# Mutating an antibody Fv against a Nesterenkonia MarR family regulator

The target is a DNA-binding MarR family transcriptional regulator from Nesterenkonia.

Target sequence: MASSEETAATRSEETAAPRAAGPAPETPGASSEREPRGRHDLTGSSPKARAWRSFFETSAIISDRMEKRLHSSTGLRLTDYNLMLLLAEAEGNQLRMGELAAGMVFSPSRLSYQVKSLQKRGLIDRFADTEDRRGMTAQLTEEGHRVFEQASRLHATHIKQLFHPAVDDAEAEALREICEQIKDTVAAADKS

Starting Fv, with heavy chain (HC) and light chain (LC) each numbered sequentially: VH: QVQLVQSGAEVKKPGSSVKVSCKASGGWFDSYTFSWVRQAPGQGLEWMGGINPLLDIVNYAQKFQGRVTITADESTSTAYMELSSLRSEDTAVYYCARKKEYIGFFFFVRRIQKIIWGQGTTVTVSS VL: QSALTQPASVSASPGQSITISCTGTSSDVGNLRRVSWYQQHPGKAPKLLIFDVRVRTSGVSHRFSGSKSGNTASLTISGLQAEDEADYYCASKTASPPLVFGTGTKVTVL

Backbone model:
Amino acid sequence: MASSEETAATRSEETAAPRAAGPAPETPGASSEREPRGRHDLTGSSPKARAWRSFFETSAIISDRMEKRLHSSTGLRLTDYNLMLLLAEAEGNQLRMGELAAGMVFSPSRLSYQVKSLQKRGLIDRFADTEDRRGMTAQLTEEGHRVFEQASRLHATHIKQLFHPAVDDAEAEALREICEQIKDTVAAADKS
Amino acid sequence: QVQLVQSGAEVKKPGSSVKVSCKASGGWFDSYTFSWVRQAPGQGLEWMGGINPLLDIVNYAQKFQGRVTITADESTSTAYMELSSLRSEDTAVYYCARKKEYIGFFFFVRRIQKIIWGQGTTVTVSS
Amino acid sequence: QSALTQPASVSASPGQSITISCTGTSSDVGNLRRVSWYQQHPGKAPKLLIFDVRVRTSGVSHRFSGSKSGNTASLTISGLQAEDEADYYCASKTASPPLVFGTGTKVTVL
């Protein structure tokens, strides 16, 4: 979770723009003598602040709903699904542990713990890497692949129920482009 | 080893239609995205369209809109591309390509991409 | 006409390095955020070498590298070898989801 101190300071300085008292036409007693609310409230006063809040709140709502349904149906958490997805997309449904850790952006110990958990459920096997004697390879079992496919179909159902009816094609494309622009910004910042 | 096997070469007259098939081994057909790409003699690659059966999505390149139909039969693990109103400039090798593409969650992962291509189907359009 | 432009040909001697450019022609197709590179030997189907600008697929030599600057993506082949003689295509997604291929570059090893 992002630090609230850093976020709060940035948000406060970002809202220096609005001092928009007085654009409205006159009505009796409707004078804007009151101080405009939210001039200092980043989330309430600008389109970018509102979009930021909506983006993350919506993502959290969707992720929570999806994880609850996924877990009740398959026993998988979202991170289990993502790990098994990497294996399912790989040739032979297997990856070296180092490749899998890089894909998940996990420390080796965090990955090992999660893989062991899935191994105990019979969903993943681990075995010695044929190319690197010190390395281990993780592979989906037949049952792991079956469970993952079930989870993947459930996820597709959520997209069709929650996302597809909420946006039209133009809106979906705009969202995709905006997300790509944000990813480019993050990538550029990481290089500097 | 997963393979894509395409139907055999065809010779067609202008104005007719051709339907090329692309059969996938491996049994998880609805978890794949299929694309159709063609290459006229001495020319570059041209994307025609694709299908994602899991999301019920079919997309066509604008150049082929109205003439191309891309379908999939999950029971036989076979994708199809039908091109109608054939012209001599439709003479080309037609490739299918498959990518394992599952729906990811919002969490960041660095996905691995593997694309498998069919052997190509030569379609000749001549009078 | 293709929205992604490549030089028609590039040649060099074994052991040298070459760079193939891929330039977008409009903002609709030319942001190149997710450029891929394909290799095609004569009579063969294309093979994906690189995706997401610089990520090599499994089994692709580290002699192949990808980069991007502005509206131009580049594929670099270092230590050129005879088997690298082939046609090379960039590809990118547009604002709508179709894939667009570049015009293609023939690499000749002298």
């Amino acid at each position: 979770m992002a630090s609230s101190e850093e976020t709060a300071a940035t948000r406060s300085e970002e809202t220096a723009a609005p001092r928009a008292a007085g654009p409205a036409p006159e009505t009796p007693g409707a004078s804007s003598e009151r101080e405009p609310r939210g001039r200092h409230d980043l989330t309430g006063s600008s389109p970018k602040a509102r979009a930021w809040r909506s983006f993350f709140e919506t993502s959290a709502i969707i992720s929570d709903r999806m994880e609850k349904r996924l877990h009740s149906s398959t026993g998988l958490r979202l991170t289990d699904y993502n790990l098994m997805l990497l294996l399912a997309e790989a040739e032979g449904n297997q990856l070296r542990m180092g490749e899998l850790a890089a894909g998940m952006v996990f420390s080796p110990s965090r990955l090992s713990y999660q893989v062991k958990s899935l191994q105990k459920r019979g969903l993943i096997d681990r075995f010695a890497d044929t190319e690197d004697r010190r390395g281990m390879t993780a592979q989906l079992t037949e049952e792991g692949h079956r469970v993952f496919e079930q989870a993947s179909r459930l996820h597709a159902t959520h997209i069709k129920q929650l996302f597809h009816p909420a946006v039209d094609d133009a809106e979906a494309e705009a969202l995709r482009e905006i997300c790509e622009q944000i990813k480019d910004t993050v990538a550029a910042a990481d290089k500097s | 080893q997963v393979q894509l096997v395409q139907s055999g070469a065809e010779v067609k007259k202008p104005g007719s239609s051709v339907k090329v098939s692309c059969k996938a081994s491996g049994g998880w057909f609805d978890s794949y995205t299929f694309s159709w790409v063609r290459q006229a003699p001495g020319q570059g690659l041209e994307w025609m369209g694709g299908i994602n059966p899991l999301l019920d999505i079919v997309n066509y390149a604008q150049k082929f809109q109205g003439r191309v139909t891309i379908t999939a039969d999950e029971s036989t693990s076979t994708a199809y591309m039908e091109l109608s109103s054939l012209r001599s400039e439709d003479t080309a090798v037609y490739y299918c390509a498959r990518k394992k593409e599952y729906i990811g969650f919002f969490f960041f992962v660095r996905r691995i991409q593997k694309i498998i291509w069919g052997q190509g189907t030569t379609v000749t359009v001549s009078s | 006409q293709s929205a992604l432009t490549q030089p028609a040909s590039v040649s060099a001697s074994p052991g040298q390095s070459i760079t193939i450019s891929c330039t977008g022609t409009s903002s609709d197709v030319g942001n190149l955020r997710r450029v891929s590179w394909y290799q095609q030997h004569p009579g063969k189907a294309p093979k994906l070498l690189i995706f997401d600008v610089r990520v090599r697929t499994s089994g692709v030599s580290h002699r192949f590298s990808g980069s991007k600057s502005g509206n131009t993506a580049s594929l670099t082949i270092s230590g050129l070898q005879a088997e690298d003689e082939a046609d090379y295509y960039c590809a990118s997604k547009t604002a709508s989801p179709p894939l667009v291929f570049g015009t293609g570059t023939k690499v000749t090893v002298l």

All structures and effects on binding described here are computed predictions rather than measurements.

## Mutant 1: HC p.Glu101Lys/p.Arg111Val

Both positions lie in CDR-H3, where HC Glu101 grazes target Glu89 and HC Arg111 forms a salt bridge with it. The variant is one to drop, as it is predicted to bind worse than the starting design. The model cannot place it reliably. Valine cannot form the salt bridge, a plausible cost, but the charge reversal at HC 101 may also contribute.

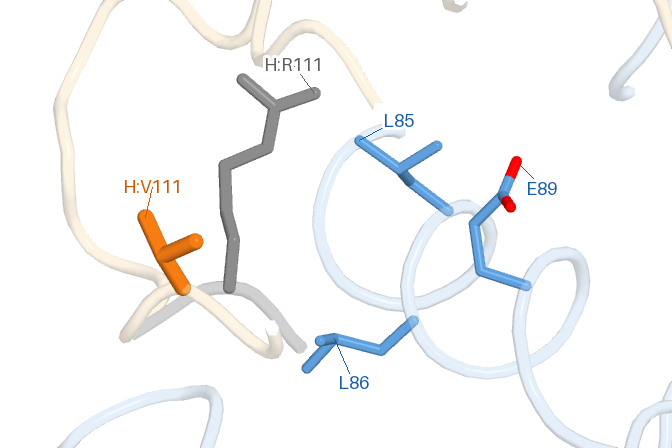
HC p.Arg111Val near target Leu85, Leu86 and Glu89, with the old side chain gray, the new one orange and target residues blue. The close-ups each come from a single predicted structure, whose polar contacts are dashed; the description keeps to bonds found in a majority of the models.

## Mutant 2: HC p.Ser31Arg/p.Tyr102Lys

HC Ser31, in CDR-H1, hydrogen-bonds to target Glu149. So does HC Tyr102, in CDR-H3, which also lies against target Leu85, Ala88, Glu89 and Phe148 and bonds to Glu89 through its backbone. Our model suggests that the pair severely hinders recognition. No dependable pose emerges. Positive charges might seem suited to these glutamates, but lysine probably replaces a well-packed ring poorly, although the two mutations cannot be separated.

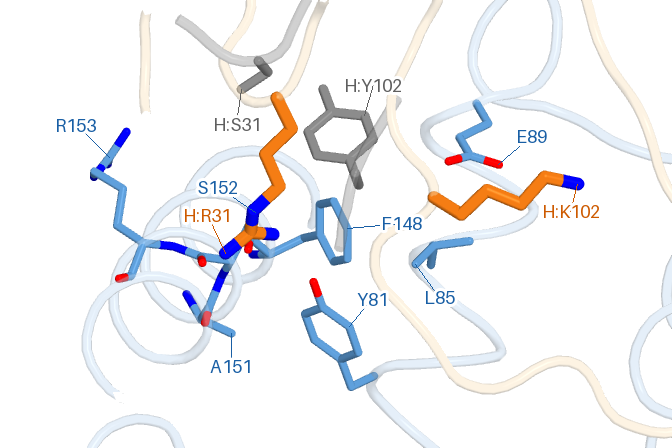
HC p.Ser31Arg/p.Tyr102Lys laid onto the earlier pose, near target Leu85, Glu89, Phe148 and Arg153.

## Mutant 3: HC p.Trp28Tyr/p.Phe105Trp

HC Trp28, in CDR-H1, rests on target His145 and Glu149, while HC Phe105, in CDR-H3, sits among target Met66, Leu78, Tyr81 and His155. Introducing these mutations leaves predicted affinity about the same, and the baseline stands. HC Trp105 keeps the same neighbours and adds a backbone hydrogen bond to target Asn82. HC Tyr28 only brushes target His145, and HC Asp30 loses its salt bridge to target Arg153. Either both aromatic swaps are tolerated or their effects cancel.

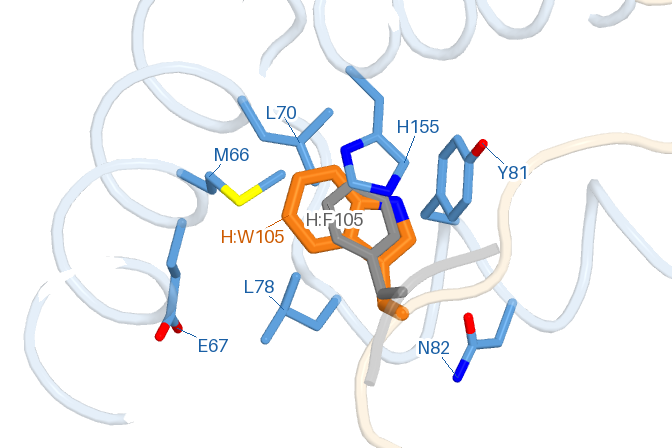
HC p.Phe105Trp among target Met66, Leu78, Tyr81, Asn82 and His155.

## Mutant 4: HC p.Lys100Ala with LC p.Arg33Lys

HC Lys100, in CDR-H3, leans on target Glu89 and hydrogen-bonds to target Asn93 and the Ala88 backbone. LC Arg33, in CDR-L1, contacts target Glu180 and forms a salt bridge with Asp184. This variant is expected to bind worse and is discarded. Its placement is uncertain. Alanine cannot make the side-chain hydrogen bonds, and lysine offers fewer bonding geometries than arginine, so either change could be responsible.

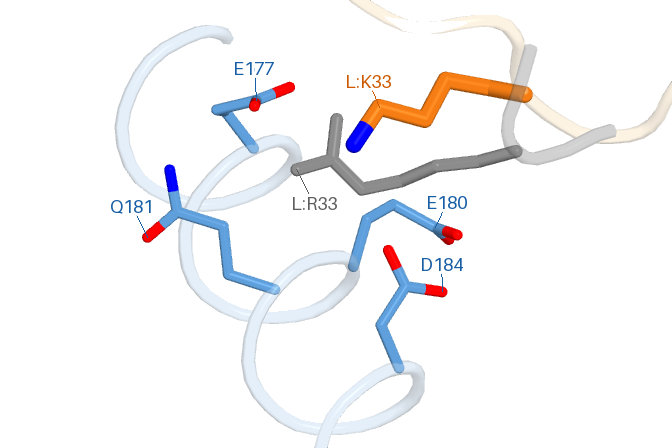
LC p.Arg33Lys laid onto the earlier pose, near target Glu177, Glu180, Gln181 and Asp184.

## Mutant 5: HC p.Phe108Leu

HC Phe108, in CDR-H3, touches target Val105. Our model suggests that leucine enhances recognition, and this mutant becomes the baseline. HC Leu108 settles against target Asn82, Leu85 and Leu86, and the smaller, branched side chain probably fits this helical surface better than a flat ring. Elsewhere, HC Ile103 gains a backbone hydrogen bond to target His155, and HC Asp30 trades its salt bridge with target Arg153 for a hydrogen bond to His145.

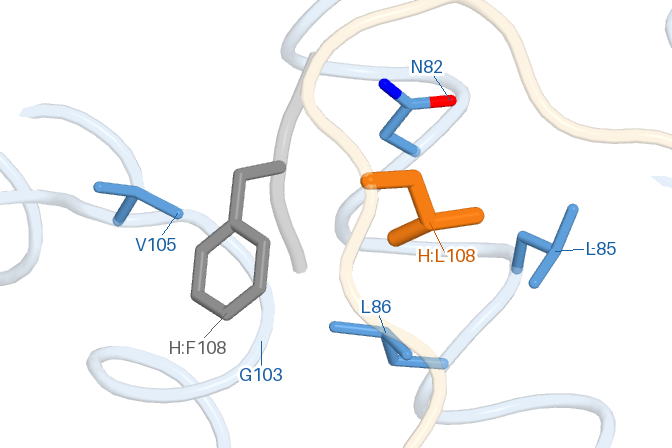
HC p.Phe108Leu with target Asn82, Leu85, Leu86 and Val105.

## Mutant 6: HC p.Phe106Leu

In the current baseline, HC Phe106 of CDR-H3 lies against target Ser59 and makes a backbone hydrogen bond to target Asn82. Introducing leucine lowers predicted affinity, so phenylalanine stays. The backbone bond survives, but the side-chain contact disappears, suggesting that this position needs the ring's reach. LC Arg54 also comes close to the like-charged target Lys191.

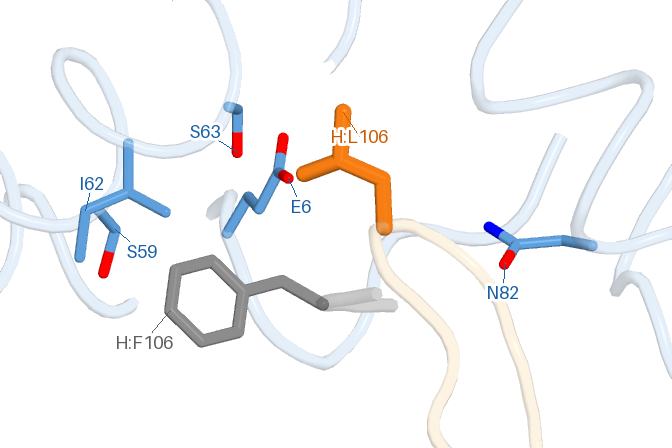
HC p.Phe106Leu near target Ser59, Ile62, Ser63 and Asn82.

## Mutant 7: HC p.Asp30Gly with LC p.Arg34Lys

HC Asp30, in CDR-H1, hydrogen-bonds to target His145 but sits near the like-charged Glu149. LC Arg34, in CDR-L1, packs and pairs with target Glu180. The predicted result is no real gain or loss, and neither mutation is kept. Glycine removes the repulsion along with the hydrogen bond, perhaps an even trade, while lysine preserves the salt bridge. LC Arg33 also gains a salt bridge to target Glu173.

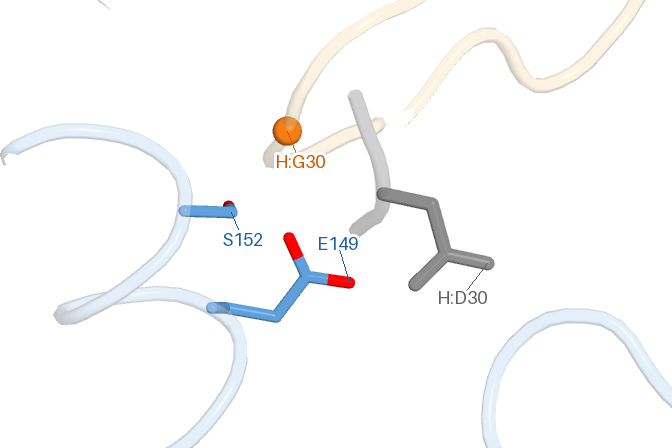
HC p.Asp30Gly near target Glu149 and Ser152, with the old binder laid onto the new pose.

## Mutant 8: HC p.Lys100Arg

HC Lys100 now hydrogen-bonds to the target Ala88 backbone and rests on target Glu89. Our model suggests that arginine hinders recognition, so lysine is retained. HC Arg100 keeps the hydrogen bond but loses the packing. Charge alone seems insufficient here, and the broader guanidinium group may fit less well.

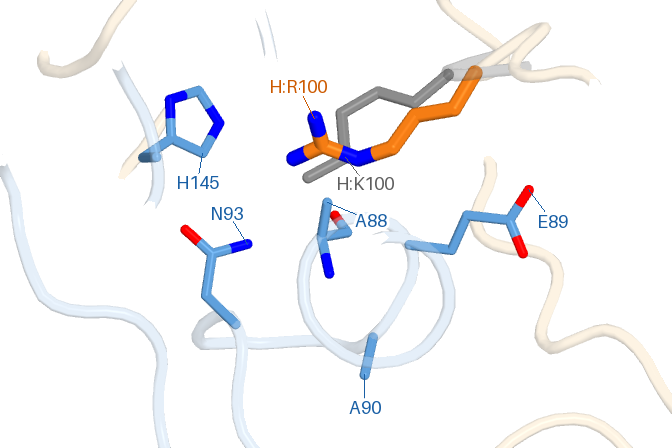
HC p.Lys100Arg near target Ala88, Glu89 and Asn93.

## Mutant 9: HC p.Gly104Pro/p.Val109Gln

In CDR-H3, HC Gly104 only skims target Tyr81, Asn82, Leu85 and His155. HC Val109 touches target Gly103 and Val105, with a backbone-to-backbone hydrogen bond to Gly103. Introducing the pair raises predicted affinity, and both mutations enter the baseline.

The pose shifts, and HC Pro104 packs against target Leu85. HC Gln109 keeps the backbone bond but gives up valine's packing, while HC Leu54 gains a backbone bond to target Lys160. Proline may both fill space and stiffen the loop, although neither mutation is tested alone.

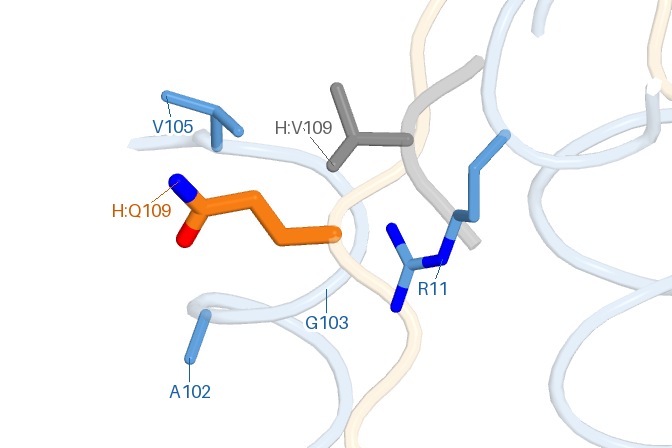
HC p.Val109Gln beside target Ala102, Gly103 and Val105.

## Mutant 10: HC p.Phe105Ser

HC Phe105 occupies the pocket formed by target Met66, Leu78, Tyr81 and His155, with its backbone bonded to Asn82. The serine variant is predicted to bind far worse and is dropped. HC Ser105 adds a side-chain hydrogen bond to target Asn82 but no longer reaches Met66 or His155. The pose moves, and HC Tyr102 and Ile103 lose backbone bonds to the target. Given the apparent tolerance of tryptophan, this pocket probably needs aromatic bulk, for which a hydrogen bond is no substitute.

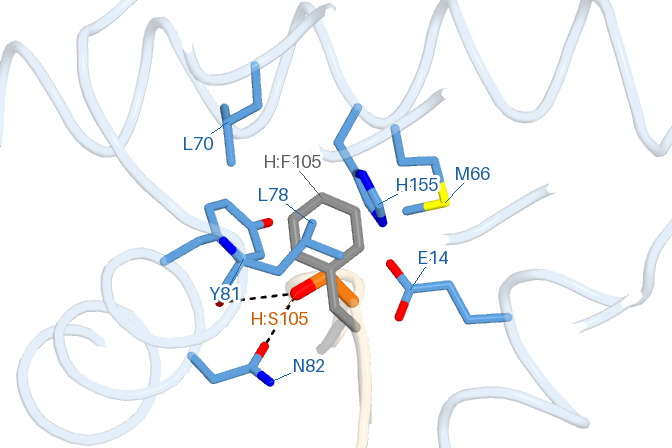
HC p.Phe105Ser among target Met66, Leu78, Tyr81, Asn82 and His155.

## Mutant 11: HC p.Trp28Phe/p.Gln109Pro

HC Trp28 now lies across target Thr141, Glu142 and His145, and HC Gln109 bonds to target Gly103 through its backbone. Our model suggests that the combination hinders recognition, so the baseline is unchanged. In a shifted pose, HC Phe28 retains only target His145, and HC Pro109 touches target Val105 but loses the Gly103 bond. Proline has no amide hydrogen and restricts the backbone, making it the likelier culprit, though this mutant cannot establish that.

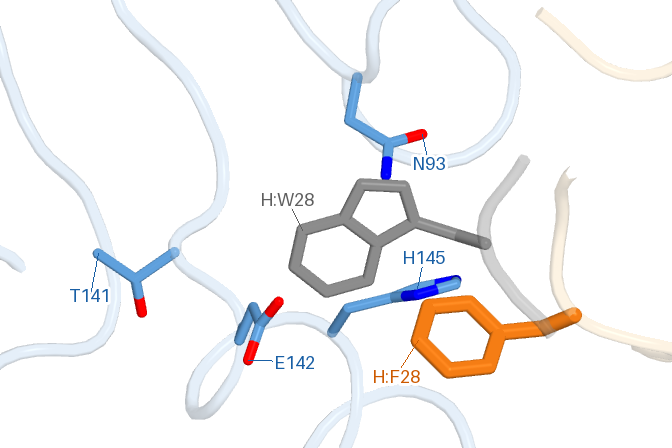
HC p.Trp28Phe near target Thr141, Glu142 and His145.

## Mutant 12: HC p.Trp28Phe/p.Ile112His

HC Trp28 again starts on target Thr141, Glu142 and His145, while HC Ile112, in CDR-H3, contacts target Leu95. Introducing these mutations raises predicted affinity, and both are carried forward.

The pose adjusts, with HC Phe28 on target His145 and Glu149 and HC His112 still on target Leu95. HC Arg111 gains packing on target Gly103, and LC Arg33 a salt bridge to target Glu180. The contacts do not reveal which mutation helps, but the result strengthens the case against proline in mutant 11.

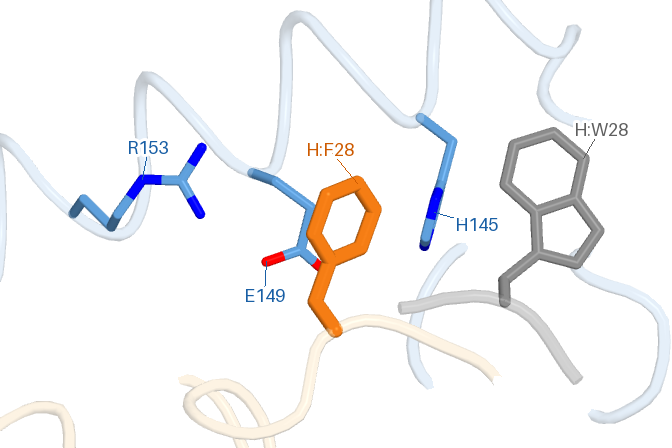
HC p.Trp28Phe near target His145, Glu149 and Arg153, with the old binder laid onto the new pose.

## Mutant 13: HC p.Leu54Ile

HC Leu54, in CDR-H2, rests against target Arg153 and Ala156 and makes a backbone hydrogen bond to Lys160. The isoleucine variant brings no appreciable gain or loss in predicted binding and is not adopted. All these contacts persist, suggesting that the site accepts either branching pattern.

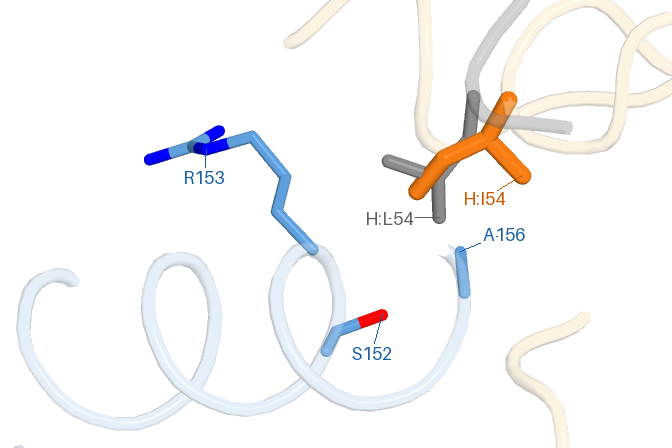
HC p.Leu54Ile near target Ser152, Arg153 and Ala156.

## Mutant 14: HC p.Tyr102Phe

HC Tyr102 is surrounded by target Leu85, Ala88, Glu89, Phe148, Glu149 and Ser152, bonding to Glu149 through its hydroxyl and to Glu89 through its backbone. Our model suggests that phenylalanine hinders recognition, so tyrosine remains. The pose shifts, and although most ring contacts survive, the hydrogen bond to target Glu149 and the packing on Ala88 and Glu149 are lost. The hydroxyl probably helps hold the ring in position.

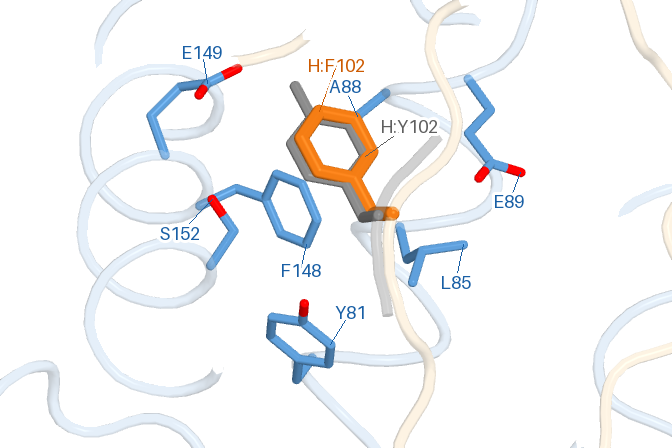
HC p.Tyr102Phe among target Leu85, Ala88, Glu89, Phe148, Glu149 and Ser152.

## Mutant 15: HC p.Ile103Leu

HC Ile103, in CDR-H3, packs against target His155 and Ile159 and makes backbone hydrogen bonds to Tyr81 and His155. Introducing leucine lowers predicted affinity, and the mutation is rejected. The backbone bonds and the contact with target Ile159 remain, but the packing on His155 goes. Unlike HC 54, this position appears sensitive to where the side chain branches.

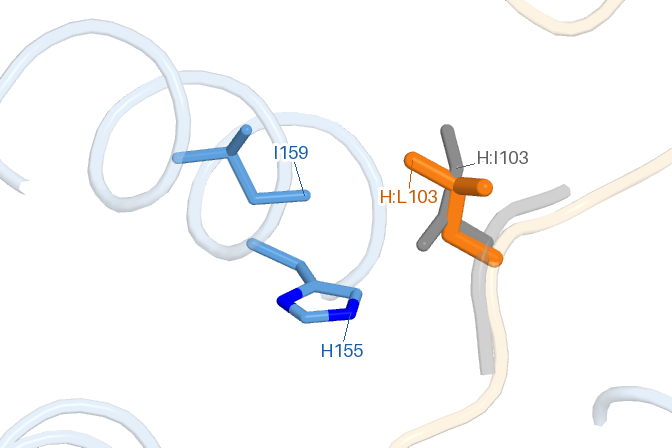
HC p.Ile103Leu beside target His155 and Ile159.

## Mutant 16: HC p.Ile103Leu/p.Gln113Gly

HC Ile103 has the contacts just described, whereas HC Gln113, also in CDR-H3, has no consistent contact with the target. This variant is expected to bind far worse than the baseline and is discarded. HC Leu103 again loses its packing on target His155, while HC Arg111 comes off target Gly103 and LC Arg33 loses its salt bridge to target Glu180. The larger drop than with leucine alone implicates HC Gly113. It makes no steady contact either, so it may act by loosening the loop.

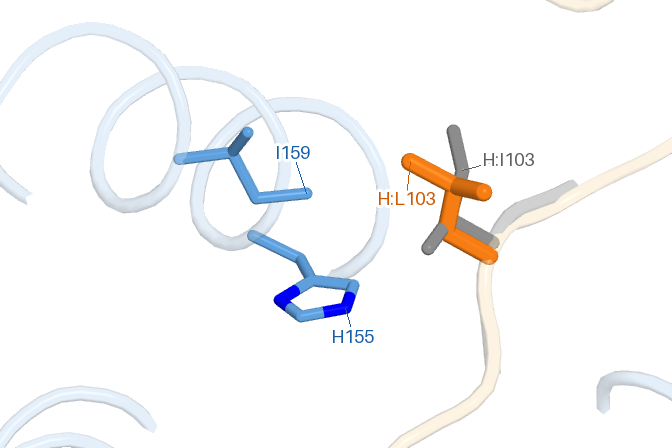
HC p.Ile103Leu, as modelled in the double mutant, beside target His155 and Ile159.

## Mutant 17: HC p.Phe28His

HC Phe28 lies on target His145 and Glu149. Our model suggests that histidine has little effect on recognition, and the baseline is kept. HC His28 makes no lasting contact with the target, so the packing at this position probably contributes little.

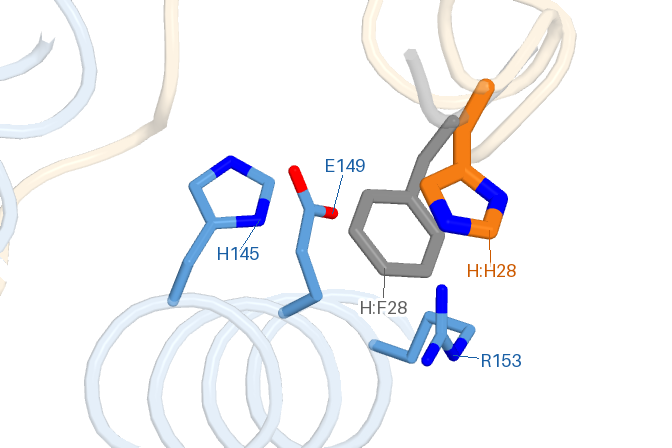
HC p.Phe28His near target His145, Glu149 and Arg153.

## The final design and what the target wants

The best design is mutant 12, which carries HC p.Trp28Phe/p.Gly104Pro/p.Phe108Leu/p.Val109Gln/p.Ile112His and an unchanged LC. Its interface is modelled with confidence, and it is predicted to bind far better than the starting Fv.

Final sequence: VH: QVQLVQSGAEVKKPGSSVKVSCKASGGFFDSYTFSWVRQAPGQGLEWMGGINPLLDIVNYAQKFQGRVTITADESTSTAYMELSSLRSEDTAVYYCARKKEYIPFFFLQRRHQKIIWGQGTTVTVSS VL: QSALTQPASVSASPGQSITISCTGTSSDVGNLRRVSWYQQHPGKAPKLLIFDVRVRTSGVSHRFSGSKSGNTASLTISGLQAEDEADYYCASKTASPPLVFGTGTKVTVL

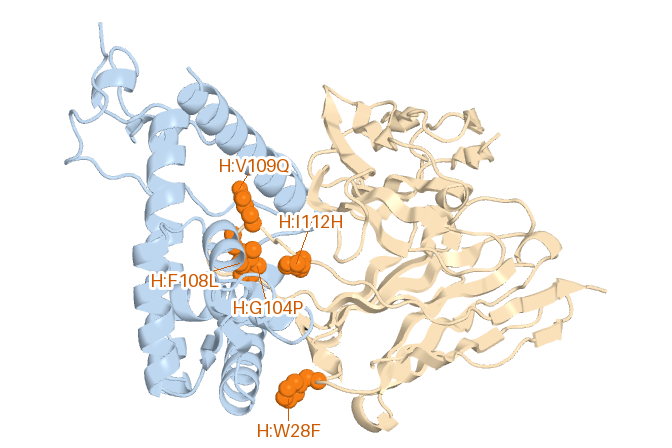
The whole final complex, with the target pale blue, the binder pale orange and side chains that differ from the start shown as orange spheres.

The predictions favor an interface carried by CDR-H3. They call for tyrosine at HC 102, with its hydroxyl on target Glu149, and isoleucine at HC 103, against target His155 and Ile159. HC 105 wants a large aromatic for the pocket around target Met66, Leu78 and Tyr81. Phenylalanine is preferred to leucine at HC 106, but the reverse holds at HC 108, beside target Asn82 and Leu86. HC Pro104 and Gln109 are favored as a pair, with the backbone of the latter bonded to target Gly103.

Around this core, the modelled complex pairs HC Arg110 with target Glu89, HC Asp56 with target Lys160, and LC Arg33 with target Glu177, Glu180 and Asp184, though none of these charges is tested alone. Lysine is preferred to arginine at HC 100, while HC 28 and 54 appear to tolerate similar side chains.

The predictions argue against a small polar residue at HC 105, loss of the hydroxyl at HC 102 and leucine at HC 103. On less direct evidence, they also disfavor proline at HC 109 and glycine at HC 113, where the backbone's bonding and shape probably matter most.